Reading the interface of a minibinder for a Variovorax protein

The starting design is a minibinder of 63 residues in three helices, modelled with its first helix lying against the target and the other two adding support. The target is a polyhydroxyalkanoic acid system protein from Variovorax, or possibly one domain of it. All structures and binding effects here are computed, not measured.

Target sequence: MPDIHIERSHQLGIEAARAIARKWVSQVEQDYGLACSYEEGQARDIGRFSRAGIDGSVEVSGDSFTLRATLAGLFSGFSGQIKERLRQKLDDLLGRPDDDEDDDDAYNDKDWR

Starting binder: ESFVEANADLMYLLAKDMSERDVQRFIRAARAGARADGKISEAQFEEIIRIMRRKYDRYRAAQ

The binder's first helix lays L10, M11, L13 and L14 over a largely hydrophobic surface formed by target Y32, L74, F75 and I82, flanked by target R51 and R85. Binder F26, on the second helix, meets target F75 and F78, while binder A30, I40, F45 and I48 gather around target L74. Each round makes replacements in the best design so far, called the reference, and only an improvement is carried forward.

Round 1 tries Q24R + R25L on the binder's second helix. For this pair, the model expects binding to fall sharply. Neither position has a lasting contact with the target, before or after. Elsewhere, target F78 trades binder M18 for binder A30, but such shifts do not readily explain so large a loss.

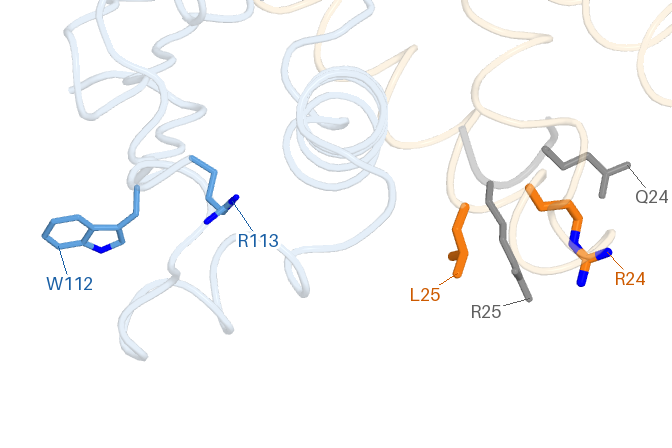
Q24R + R25L with target W112 and R113; in close-ups, old side chains are gray, new ones orange and target residues blue. Dashes in these pictures mark polar contacts in a single prediction; the text counts only contacts that most of the models share.

Round 2 tries L10W + A34R. Provided both are present, the binder's hold is predicted to loosen greatly. On the first helix, tryptophan keeps the leucine's contacts with target R51 and F75, and exchanges target G53 for Y32 and I54. Binder position 34, on the second helix, only grazes the target either way. The ring may be too bulky, or the arginine poorly suited beside target L74; the pair cannot separate these possibilities.

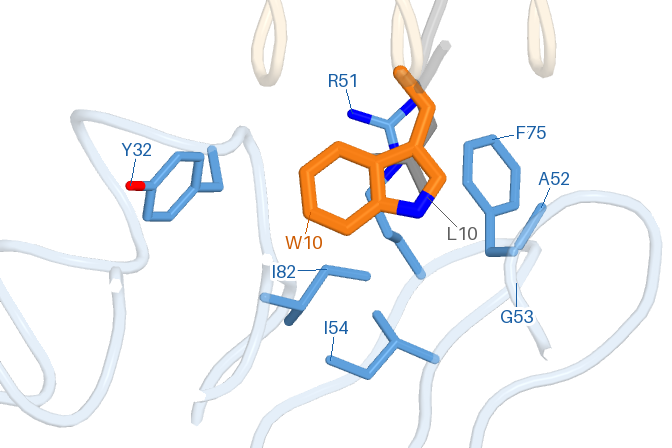
L10W with target Y32, R51, G53, I54 and F75.

Round 3 tries A15L on the first helix. With it, the computed hold on the target tightens. Alanine has no steady partner, whereas leucine just reaches target F78 and plausibly extends the hydrophobic cover. The contacts around target R51 also rearrange: binder E1 forms a salt bridge and D9 settles against it, as binder A6 and L10 let go. A15L enters the reference.

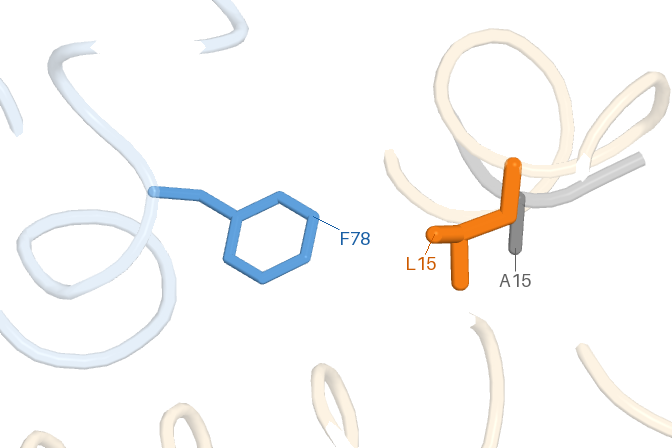
A15L with target F78.

Round 4 tries A30L on the second helix. For this replacement, the model expects binding to drop steeply. Alanine rests against target L74, but leucine meets F78 instead, and binder E1 and D9 lose contacts with target R51. A larger side chain here probably shifts how the whole binder sits.

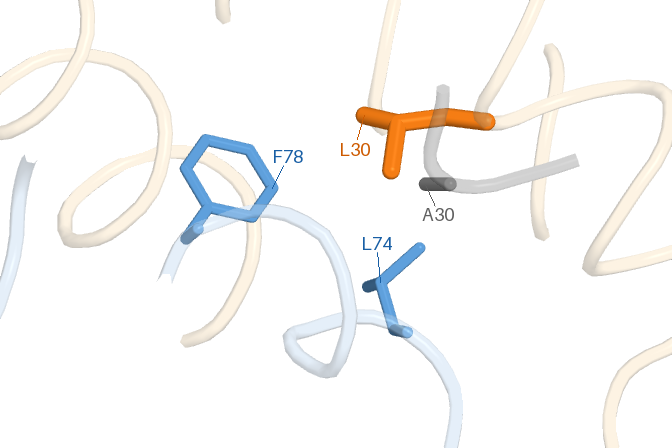
A30L with target L74 and F78.

Round 5 tries L14D on the first helix. Once it is present, the hold is expected to loosen drastically. Leucine touches target Y32, F75 and I82 and has a backbone hydrogen bond with target R85. The variant cannot be placed reliably on the target, so its contacts are unknown. A short, charged side chain is presumably costly to bury on this hydrophobic surface.

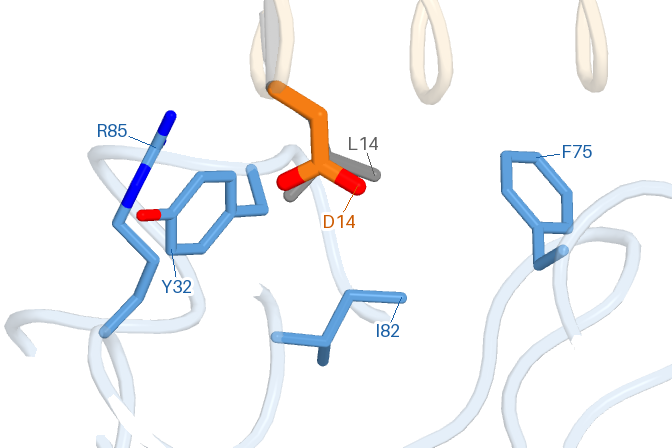
L14D, with the variant overlaid on the earlier design's pose, beside target Y32, F75, I82 and R85.

Round 6 tries G33H on the second helix. With it, the modelled hold becomes much looser. Glycine only brushes target G73, L74 and S76. Histidine hydrogen-bonds to S76 and the G73 backbone, but binder E1, N7 and D9 lose contacts at target R51 and A52. Making room for the ring may cost more than its hydrogen bonds return.

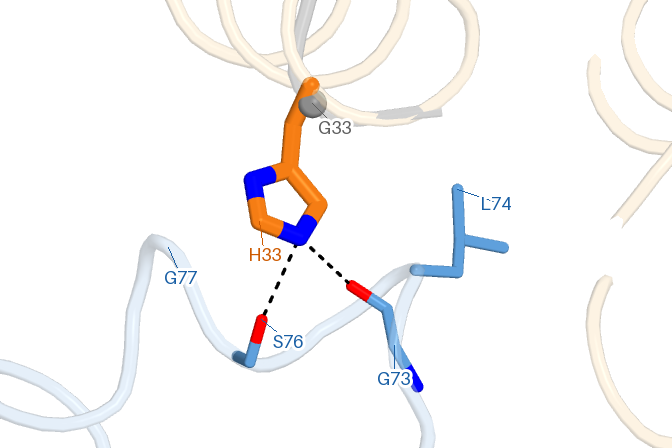
G33H, with the old binder overlaid on the new pose, beside target G73, L74, S76 and G77.

Round 7 tries N7W + D9E, both on the first helix. For this combination, the model expects a large fall in binding. Tryptophan keeps the asparagine's partners, target A52 and L74, and adds G53 and A72. Glutamate, although it carries the same charge as aspartate, loses the salt bridge to target R51, as does binder E1. Lost charge pairing is a plausible cause, but either replacement could be responsible.

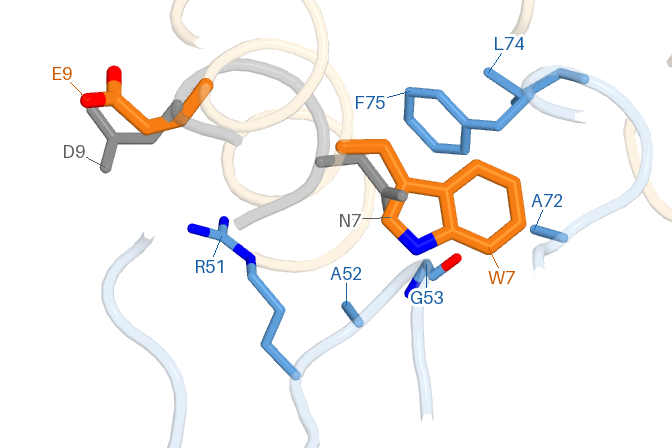
N7W + D9E with target R51, A52, G53, A72 and L74.

Round 8 tries L10I + L13Y on the same helix. Provided both are in place, the predicted hold weakens severely. Isoleucine keeps target I54 and F75 but trades Y32 for R51. Tyrosine retains the old contact with target Y32 and adds a hydrogen bond to target D31. Meanwhile binder E1 loses its salt bridge and binder A30 leaves target L74, so a local gain seems to come with a poorer overall fit.

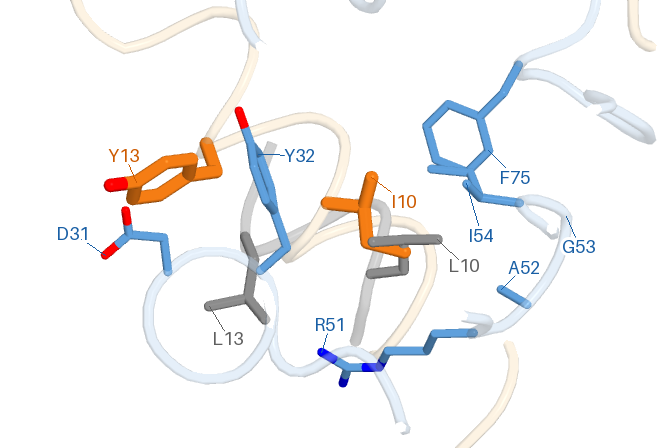
L10I + L13Y with target D31, Y32, R51, I54 and F75.

Round 9 tries L14E. With it, the computed hold loosens greatly. Glutamate finds reasonable partners, forming a salt bridge with target R85 and a hydrogen bond with Q81 while touching F78 and I82. It gives up the leucine's contacts with target Y32 and F75, however, and the salt bridges to target R51 disappear. Together with L14D, this suggests that hydrophobic cover matters more here than charge pairing.

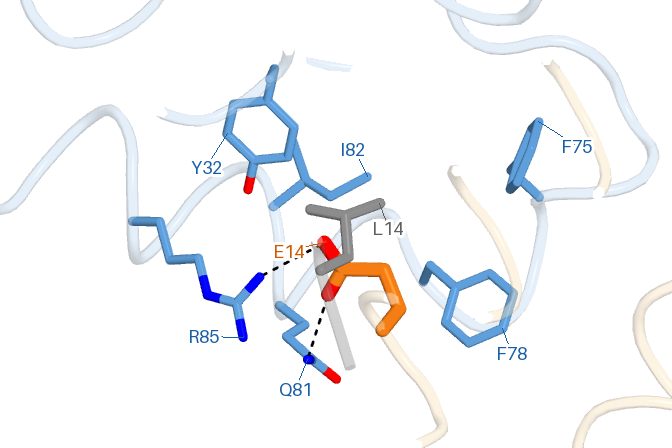
L14E with target Y32, F75, F78, Q81, I82 and R85.

Round 10 tries L13D. For this replacement, the model expects binding to fall. Leucine lies against the ring of target Y32, whereas aspartate turns to target R85 and forms a salt bridge. Binder E1 and D9 lose theirs with target R51. The new ion pair apparently does not repay what is surrendered.

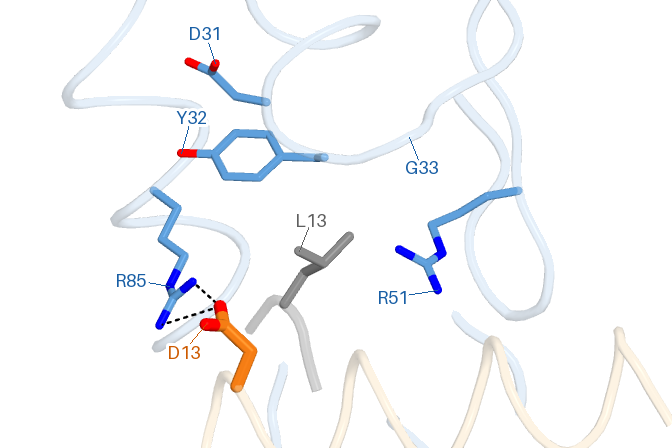
L13D with target Y32, R51 and R85.

Round 11 tries N7A. Provided it is present, the binder's hold is predicted to tighten. Asparagine presses against target A52 and L74, while alanine only skims these and F75. Binder F3 now reaches target A52, binder L10 regains target R51, and binder L14 rests against target R85, although binder D37 and I48 lose some contact. Removing a polar group from a hydrophobic edge may let the first helix seat better. N7A joins A15L in the reference.

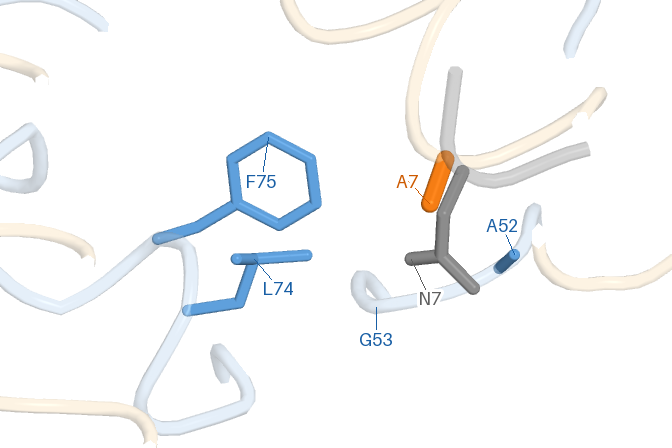
N7A with target A52, G53, L74 and F75.

Round 12 tries D9W. With it, the modelled hold loosens. Aspartate lies against target R51 and pairs with its charge, whereas tryptophan contacts target Y32 and G33. As with the variant containing D9E, losing this salt bridge accompanies a poorer outcome, which suggests that the short acid suits the position.

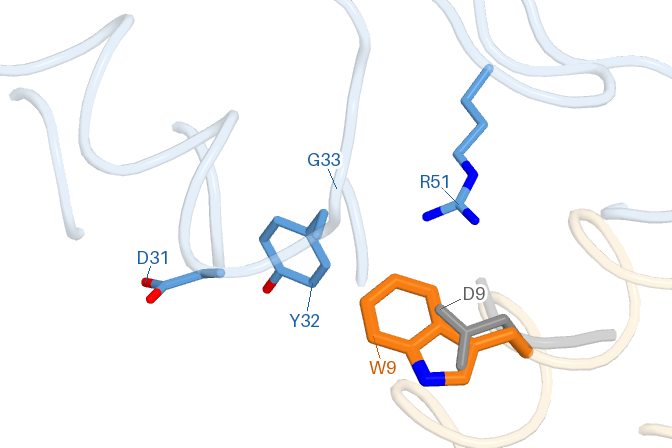
D9W with target Y32, G33 and R51.

Round 13 tries L10W + R25A. For this pair, the model expects binding to fall a long way. Tryptophan keeps all the leucine's partners, adds target L34 and I82, and hydrogen-bonds to the backbone of target A52. Binder M11 loses target F78, however, and binder L14 no longer rests against target R85. Binder position 25 still has no steady contact. The ring may displace its neighbours, but neither replacement is tested alone.

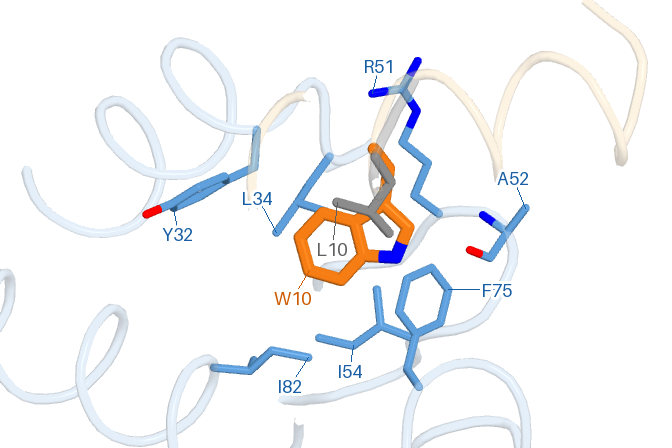
L10W with target Y32, L34, R51, A52, I54, F75 and I82.

Round 14 tries F26Y + A30S on the second helix. Provided both are present, the hold is expected to tighten. Each adds a hydroxyl while preserving an existing contact. Tyrosine stays on target F78, reaches G77 and hydrogen-bonds to Q81; serine stays on target L74 and hydrogen-bonds to its backbone. Binder L14 also engages target Q81. The benefit plausibly comes from polar bonds added with little disruption, though the credit cannot be divided. Both replacements enter the reference.

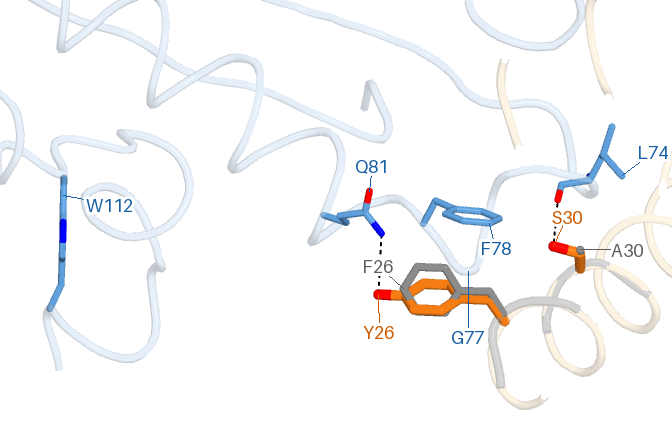
F26Y + A30S with target L74, G77, F78 and Q81.

Round 15 tries E1D + A7M. With these, the computed hold slackens. At the binder's N-terminus, the shorter aspartate loses the glutamate's salt bridge to target R51. Methionine lies against target A52, G53, L74 and F75, where alanine makes little contact, and binder D9 also parts from target R51. Shorter reach at one position or extra bulk at the other could explain the result.

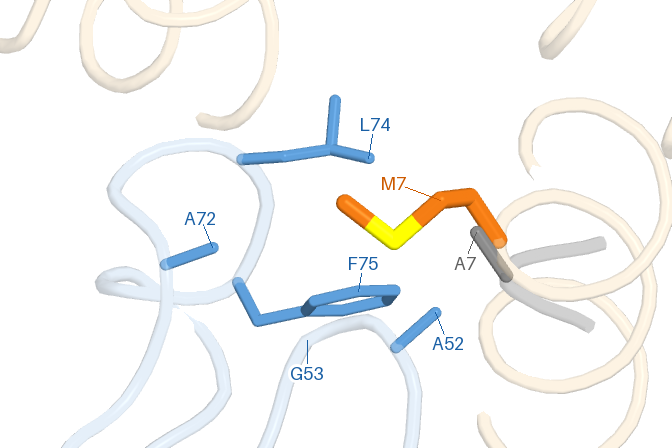
A7M with target A52, G53, L74 and F75.

Round 16 tries S30T + A34S. For this combination, the model expects binding to decline. Threonine hydrogen-bonds to the backbone of target F75 as well as L74, but leans on F78 in place of L74, as leucine does in round 4. At binder position 34, a glancing contact becomes a hydrogen bond between its backbone and that of target G73. The contacts do not clearly explain the loss, though extra bulk at position 30 may contribute.

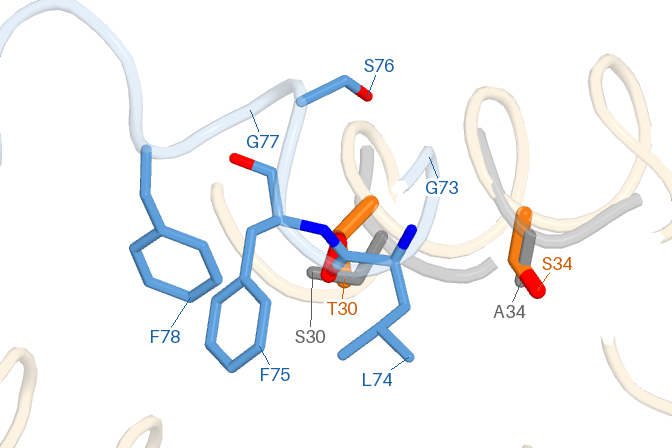
S30T + A34S with target G73, L74, F75 and F78.

Round 17 tries Y26N + Q44E. Once both are present, the predicted hold loosens. Asparagine still touches target F78 but lacks the tyrosine's contact with G77 and its hydrogen bond to Q81. Binder position 44, on the third helix, has no regular partner in either form. Loss of the ring and its hydroxyl is the likelier cause, although the added charge may also matter.

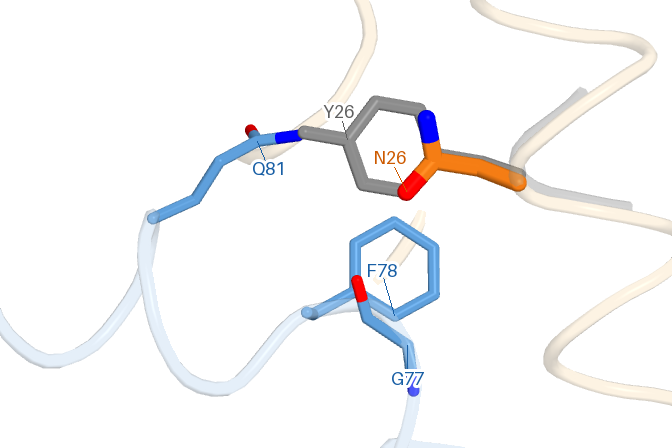
Y26N with target G77, F78 and Q81.

The best design overall comes from round 14 and carries N7A + A15L + F26Y + A30S. It is predicted to bind far better than the starting design, and its interface is modelled with confidence.

Final binder: ESFVEAAADLMYLLLKDMSERDVQRYIRASRAGARADGKISEAQFEEIIRIMRRKYDRYRAAQ

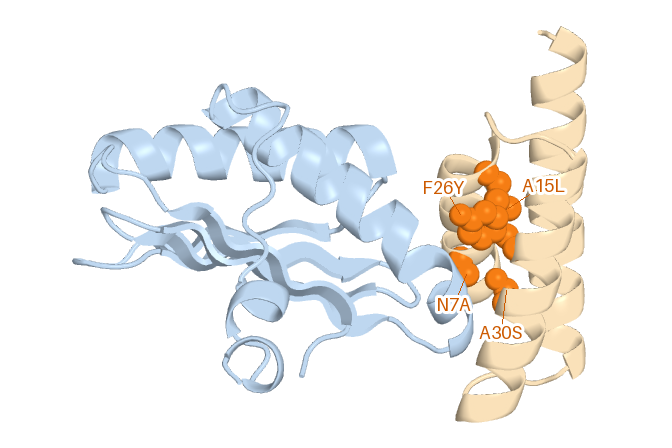
The whole final complex, with the target pale blue, the binder pale orange and the side chains that differ from the start as orange spheres.

The predictions favor a hydrophobic stripe on the binder's first helix, with L10, M11, L13, L14 and L15 covering target Y32, L74, F75, F78 and I82. At its edge, they favor glutamate at binder position 1 and aspartate at 9 to pair with target R51, and a small alanine at 7. On the second helix, they favor tyrosine at 26 together with serine at 30, which combine close contact with hydrogen bonds to target Q81 and the L74 backbone. Binder D37 and F45 complete the interface at target G73 and L74.

The predictions disfavor acids at binder positions 13 and 14 and large side chains at 30 and 33. Bulk at 7 and tryptophan at 10 also look unfavorable, though that evidence comes only from paired replacements. Extra contacts are a poor guide by themselves, especially when they come at the expense of the hydrophobic cover or the salt bridges to target R51.